# Nanobody design review: colicin M immunity protein

Target, colicin M immunity protein from Enterobacteriaceae: MLLFFSGSEDKGPACYQVSDEQARTFVKNDYLQRMKRWDNDVQLLGTEIPKITWEKIERSLTDVEDEKTLLVPFKAEGPEGKRMYYGMYHCEEGYVEYAND

Starting nanobody: QWQLVESGGGLVQAGGSLRLSCTASGFTLSTFFVGWYRQTAGNEREWVAFISRGGNTFYADSVEGRFTISRDNAKNTVYLQMNSLKPEDTAVYYCAAYLLRRGTGTGSSYWGQGTPVTVSS

Predicted structure:
């Protein structure tokens, strides 16, 4: 208990330590939990468990050790529609922010 | 009222450079995830570059090493510096600002009207 409050941060891995598979798994789990509470996404897709198709993950090529976010693009598709998402995965901070078309 | 306006397009010789600007009025662009897209006649819009709120940059393979996206929050502007231009870069270039979400909301993207770029051989 004591050192749970120590000066060291309980951070997730640095982005260069995160594989594409790990990033996609994190984003999928986060997305499926959150999208159920967003306006209209479930209705647009027609499901709470859409099919996810991954696009190429984008990583900084010039600042590998300073990289703080991964861009994790994906398409979600259900019986009523589909939507393109851009997941901004904040690796060390352990959260995702989303943009969509 | 808010606007997002692209500028800086034009005609340039292959190997040349252009700097595109995307300026917001009526809202603060620094809180947005901003991207550049381009579109040629008869084709779908192609992603070019993104810049995050924290300044992280991402590029399509076709432009990496030649194009640089940057932001100047004091001028409420995002730039696309395009170097070593090729005829294949000829397109109408669009700026898009995305309101990121983690909680409720429908998500939104805001687009400018585009600025045409022609690269002659």

The site spanned several target strands and an adjoining helical region. The nanobody's CDR2 loop, helped by CDR1 and the framework, covered a largely hydrophobic patch formed by target L70, L71, Y86 and M88. CDR3 ran along the target strand from Y95 to N100 and reached target W38 and its polar neighbors.

All structures and binding effects here were computed, and none was tested by experiment. Numbering is sequential along each chain, not by an antibody scheme. Residues belong to the nanobody unless identified as the target's.

## The CDR loops on the target's strands

Trial 1, Y98->F/G107->S in CDR3, was predicted to leave binding about the same and was not kept. Without the tyrosine hydroxyl, F98 lost the hydrogen bond to target D101 but still rested against target A99 and N100. S107 only grazed target R83 and N100. The hydrogen bond therefore seemed dispensable, unless the serine offset its loss.

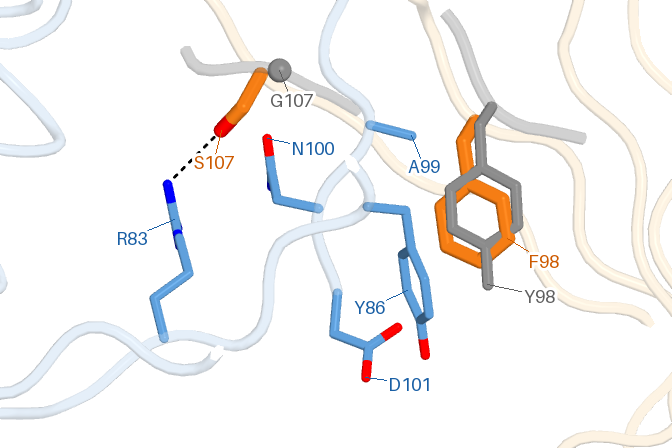
Y98->F/G107->S near target R83, A99, N100 and D101, with old side chains in gray, new ones in orange and target residues in blue. Here and below, any dashes link polar atoms that lie close in one sampled model; the text follows the consensus of the predictions, so the two can differ.

Trial 2 combined F58->V in CDR2 with R102->G in CDR3 and was computed to be unfavorable. F58 had covered target E58, L70, L71 and M88, while R102 had lain against target Y95 and E97. The variant could not be placed reliably. Both mutations removed side-chain bulk, so lost packing was a plausible cause, but their effects could not be separated.

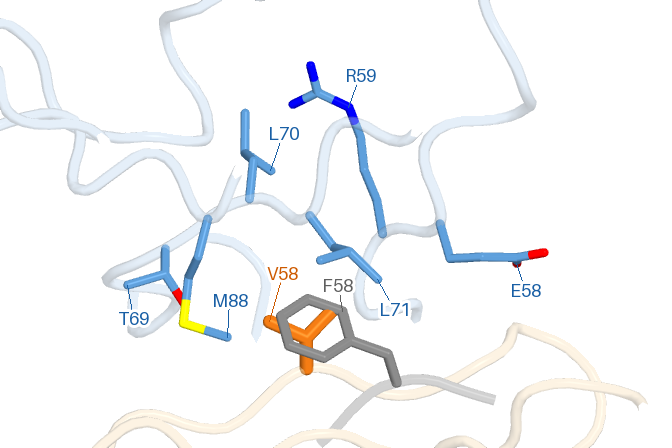
F58->V beside target E58, L70, L71 and M88.

In trial 3, Y98->H was predicted to boost binding, and it became the best design so far. The smaller ring kept contact with target A99 and gave up target N100 and D101. Framework E44 gained salt bridges to target K75 and K82, although Y37 and N56 lost hydrogen bonds. The benefit may have come from the framework settling differently against the target.

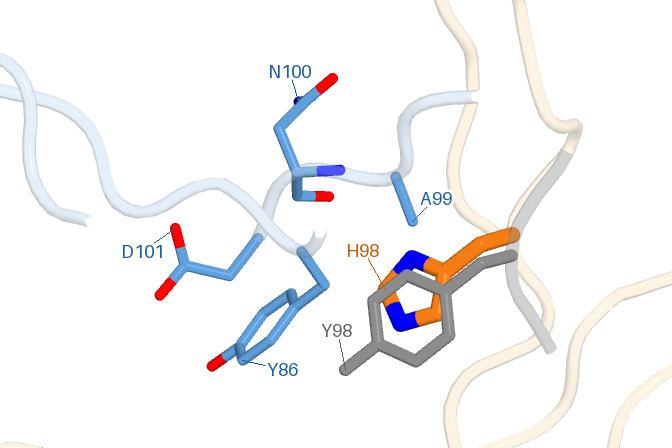
Y98->H with target Y86, A99, N100 and D101.

Trial 4 added F33->L/G103->I, in CDR1 and CDR3, and was computed to be favorable, so both were carried forward. L33 retained the phenylalanine's hydrophobic contact with target M88 but not with target A99. I103 made the same backbone hydrogen bond to target W38 as the glycine had. Other CDR3 contacts with target R34 and R37 disappeared, leaving the gain unexplained.

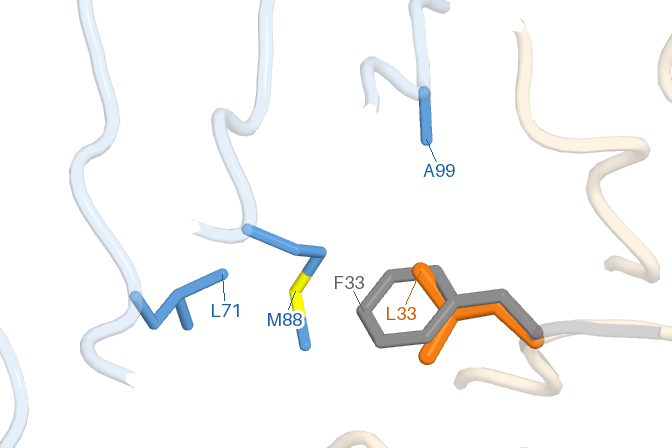
F33->L next to target L71, M88 and A99.

## CDR2 position 58 and the CDR3 loop

F58->L, in trial 5, was predicted to diminish binding sharply. The aromatic ring had spanned target E58, T69, L71 and M88, and with leucine no dependable binding geometry emerged. Leucine is also hydrophobic, but it may have covered too little of the patch in this arrangement of the complex.

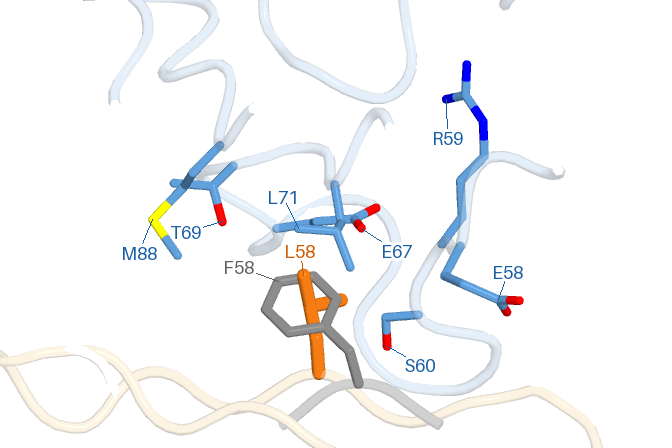
F58->L among target E58, T69, L71 and M88.

Trial 6 paired F58->L with G107->L and was computed to be strongly unfavorable. G107 had only brushed target N100, and the variant's placement was too uncertain to assign new contacts. Extra hydrophobic bulk in CDR3 evidently did not compensate for the change at position 58.

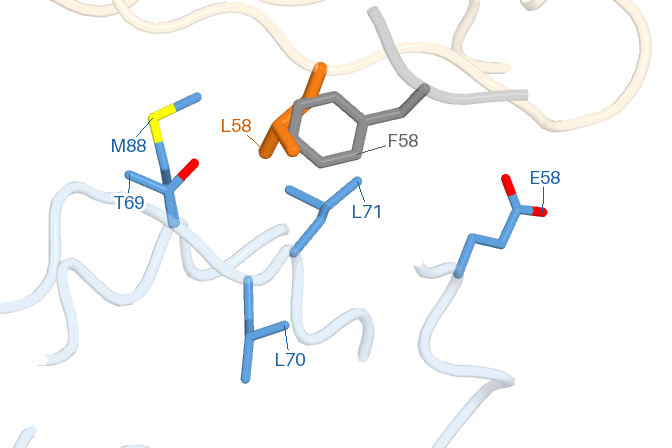
F58->L with target E58, T69, L70, L71 and M88.

Trial 7 tested G107->L alone, which was predicted to diminish binding greatly. The leucine reached target W38, Y98 and N100, and new contacts appeared at N56 and W111, but L100 lost its packing against target A99. Glycine permits backbone shapes that leucine disfavors, so the added contacts may have come at the cost of a strained or displaced loop.

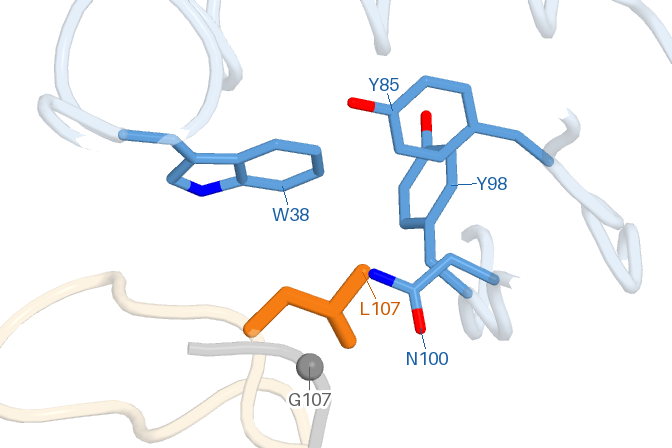
G107->L near target W38, Y85, Y98 and N100.

In trial 8, F58->L/R101->D was predicted to boost binding greatly, giving a new best design so far. The nanobody shifted on the target, with L58 fitting against target T69, L70, L71 and M88, and L33 meeting target E97, Y98 and A99.

R101 had packed against target W38 and Y98 and formed a salt bridge with target D41, but it also lay near the like charge of target R83. The much shorter D101 hydrogen-bonded to the backbone of target Y98, despite sitting beside acidic target E97. Only R101->D distinguished this variant from trial 5, which suggested that aspartate allowed a pose suited to L58. R101->D was never tried alone.

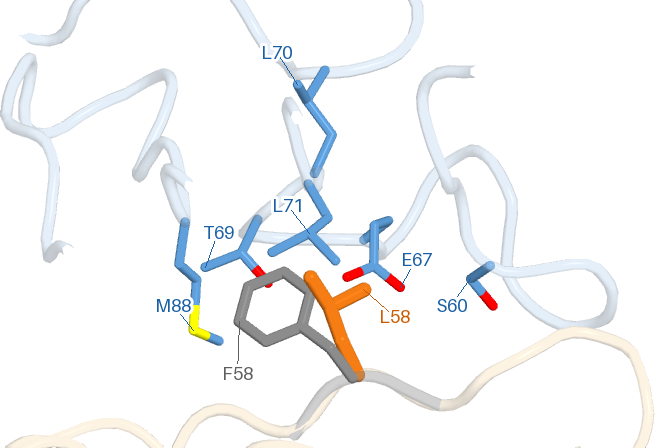
F58->L near target T69, L70, L71 and M88, with the old binder laid onto the new pose.

## CDR3 between the target's strand and helical region

Trial 9, D101->N, was computed to be strongly unfavorable. The amide preserved both the contact with target E97 and the hydrogen bond to the backbone of target Y98, while removing an apparent repulsion. Farther away, L58 lost target L70, and framework D61 and E64 lost interactions with target L61. The negative charge may have helped set the overall pose, though the local contacts did not show how.

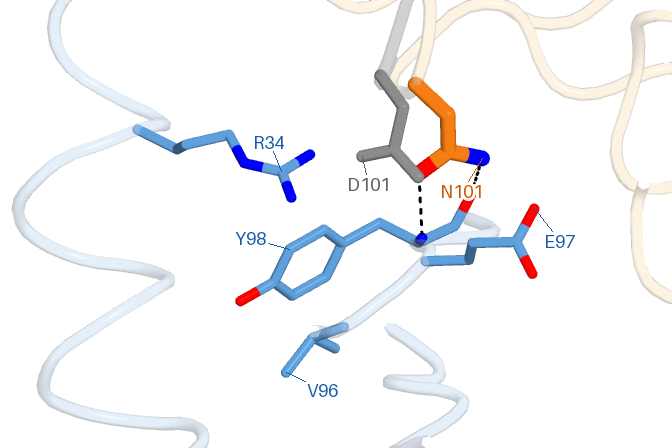
D101->N beside target R34, V96, E97 and Y98.

D101->E/G107->M followed in trial 10 and was predicted to diminish binding severely. Glutamate kept the charge but made no stable target contact, forfeiting the hydrogen bond to target Y98. M107 lay against target W38, Y98 and A99, whereas the glycine backbone had hydrogen-bonded to target N100. Either the longer acid or the bulk at 107 could have been responsible.

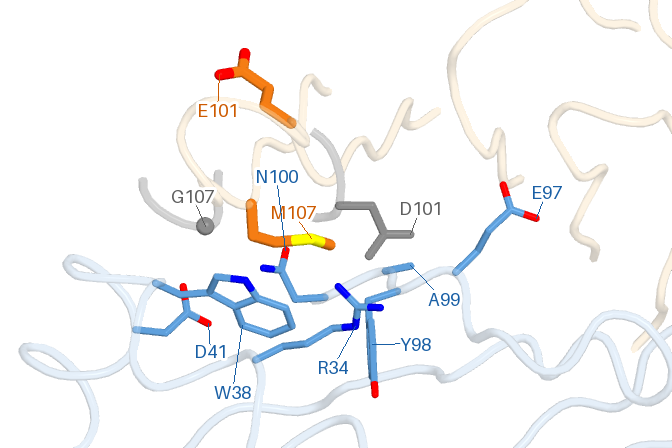
D101->E/G107->M with target W38, E97, Y98, A99 and N100.

Trial 11 introduced S108->P, a mutation computed to be highly unfavorable. Serine had hydrogen-bonded to target N40, while proline found no lasting partner, and L100 lost contact with target Y85 and A99. Proline lacks a hydroxyl and restricts the backbone, so it probably disturbed the loop as well as removing a polar anchor.

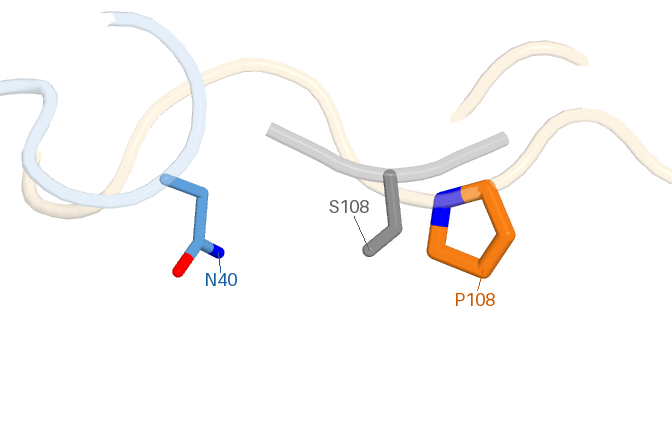
S108->P next to target N40.

In trial 12, H98->Y/D101->R restored two starting residues and was predicted to diminish binding sharply. H98 had touched target A99 and D101 had held the backbone of target Y98, but the variant yielded no trustworthy complex to compare. The result echoed trials 5 and 6, where L58 was also paired with R101, although the tyrosine may have contributed.

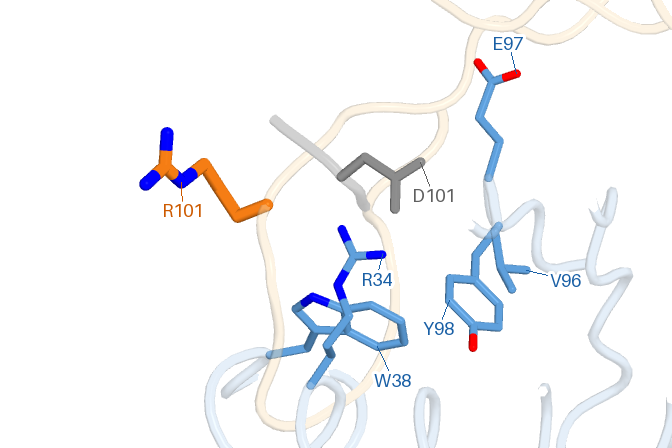
D101->R near target R34, W38, E97 and Y98, with the variant laid onto the earlier design's pose.

## The CDR2 face and the flanks of CDR3

Trial 13, R53->T/L58->F in CDR2, was computed to be strongly unfavorable. T53 could hydrogen-bond to target E97 but could not replace the arginine's salt bridge. F58 touched the same target residues as leucine, while packing against target L61, Y86 and Y98 was lost elsewhere. The missing charge pair and a poorer fit of the ring in the shifted pose were both possible causes.

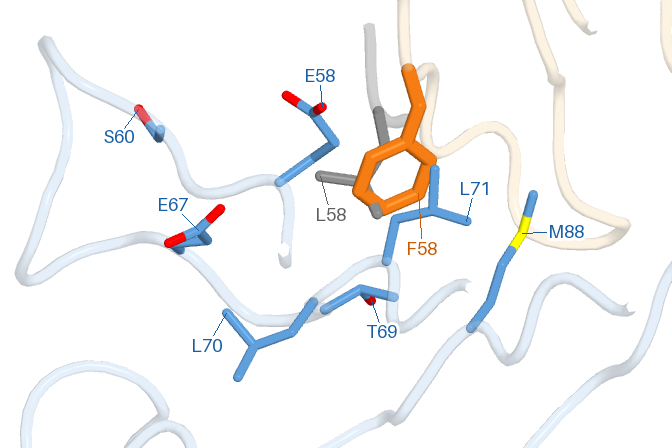
L58->F among target T69, L70, L71 and M88.

Trial 14 joined F50->Y in CDR2 to S109->H in CDR3, and the pair was predicted to diminish binding greatly. F50 had nestled against target L71, Y86 and A99, and S109 had hydrogen-bonded to target N100. The variant's position was unresolved. A hydroxyl might have been costly in the hydrophobic patch, or histidine too large for the serine's place.

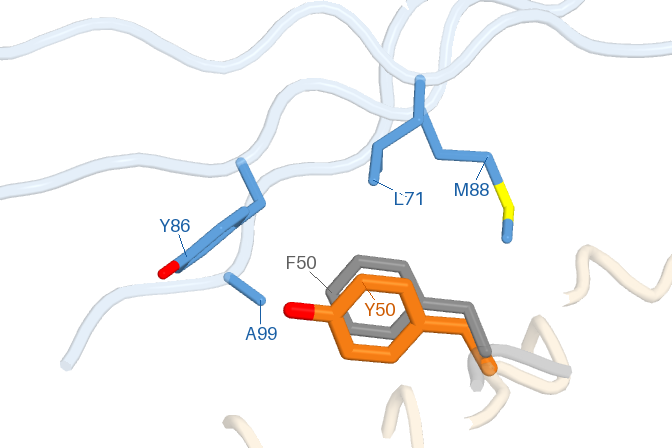
F50->Y with target L71, Y86, M88 and A99.

N56->S/L58->F, in trial 15, was computed to be highly unfavorable. In CDR2, N56 had rested on target T69 and H90, whereas the shorter serine only hydrogen-bonded to target T69. F58 again kept leucine's partners. As in trial 13, Y37 lost its packing with target Y86 and D61 with target L61, which hinted at a shared effect of the phenylalanine without isolating it.

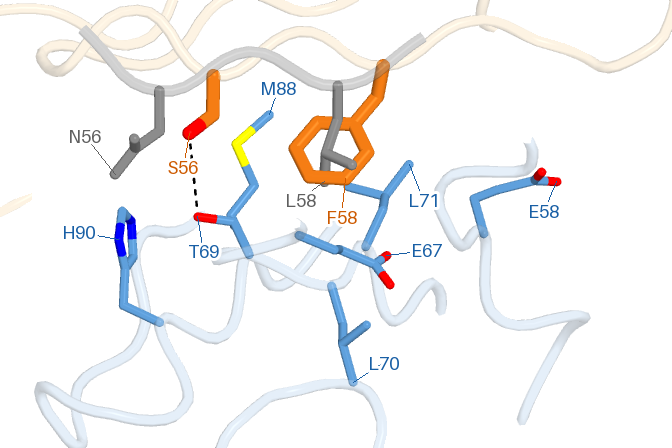
N56->S/L58->F beside target T69, L71, M88 and H90.

In trial 16, the CDR3 mutations L99->I/S109->P were predicted to diminish binding. Neither residue at 99 engaged the target consistently. Proline reduced the hydrogen bond with target N100 to a glancing contact, and framework R45 lost its salt bridge to target D101. New hydrogen bonds elsewhere in CDR3 suggested a rearranged loop that did not recover those losses.

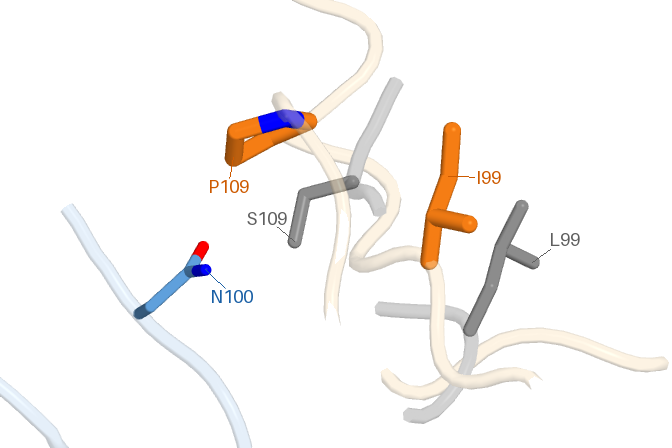
L99->I/S109->P with target N100.

Trial 17 made the single CDR2 mutation S52->Y, which was computed to be strongly unfavorable. The small serine had sat directly against target M88, and the tyrosine variant could not be positioned with confidence. There was probably too little room for an aromatic ring.

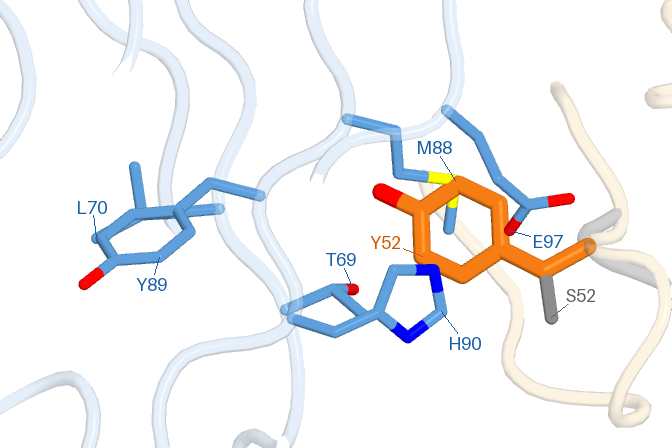
S52->Y near target T69, M88, H90 and E97.

T57->M/D101->K, in trial 18, was predicted to diminish binding severely. T57 in CDR2 had only skimmed target E67, T69 and M88, and no reliable new contacts could be assigned. Lysine reversed the charge at 101 and could not accept a hydrogen bond as aspartate could. That explanation fitted the position's sensitivity, but a methionine effect could not be excluded.

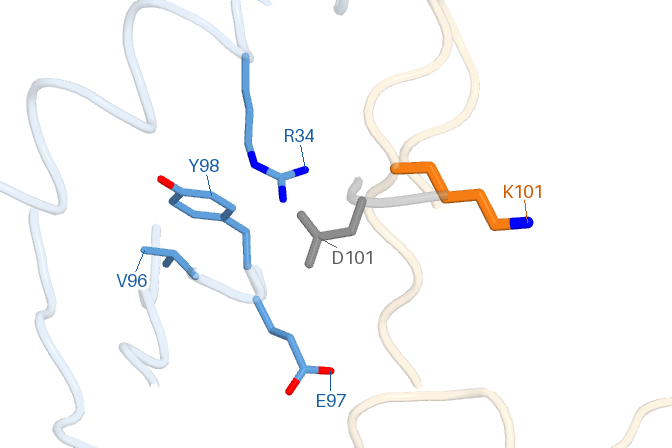
D101->K beside target R34, V96, E97 and Y98.

Trial 19, L58->H/H98->T, was computed to be unfavorable. H58 kept leucine's packing partners and added hydrogen bonds to target T69, while T98 touched target Y98 as well as target A99. However, R45 lost its salt bridge to target D101, and R53 its backbone hydrogen bond to target E97. Those losses, or the cost of placing a polar ring on a hydrophobic patch, may have outweighed the gains.

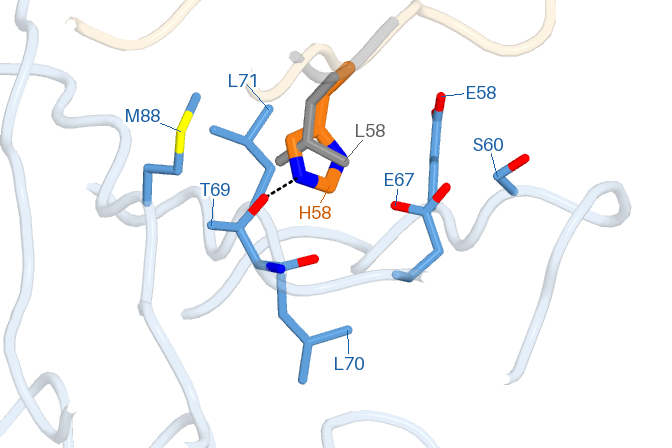
L58->H among target T69, L70, L71 and M88.

## The whole interface

The best design overall came from trial 8 and carried F33->L/F58->L/Y98->H/R101->D/G103->I. Together these mutations were predicted to boost binding greatly over the starting nanobody, and the interface was modeled with confidence.

Final nanobody: QWQLVESGGGLVQAGGSLRLSCTASGFTLSTFLVGWYRQTAGNEREWVAFISRGGNTLYADSVEGRFTISRDNAKNTVYLQMNSLKPEDTAVYYCAAHLLDRITGTGSSYWGQGTPVTVSS

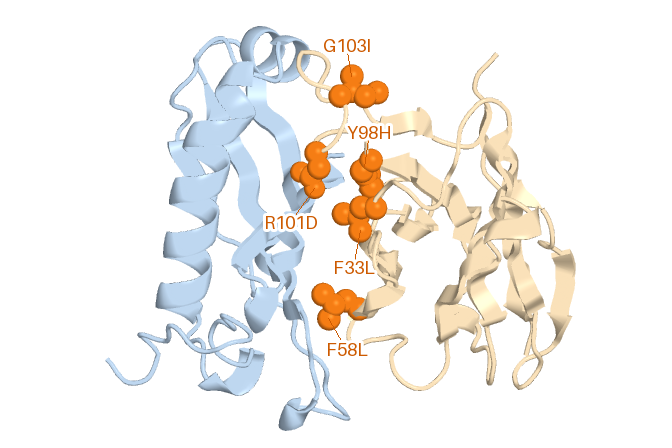
The final complex, with the target in pale blue, the nanobody in pale orange and side chains that differ from the start as orange spheres.

The predictions favored hydrophobic cover for target L70, L71, Y86 and M88, supplied by aromatic Y37, W47 and F50 together with L58, and a small residue at 52. Leucine at 58 was favored only alongside aspartate at 101, so the two are best kept as a pair. Around this patch, R53, D61 and R45 provided charges complementary to target E97, K56 and D101, respectively.

Along the target strand from E97 to N100, the favored design packed with L33, H98 and L100 and hydrogen-bonded through D101, where even asparagine was a poor substitute. Glycine at 107 and serines at 108 and 109 offered small, polar partners for target N40 and N100. The predictions argued against bulk at 52 or 107, proline at 108 and, less certainly, proline at 109 or removal of the R53 charge. Extra local contacts were often accompanied by losses elsewhere, so the modeled preference was for side chains that let CDR2, CDR3 and the framework stay seated together.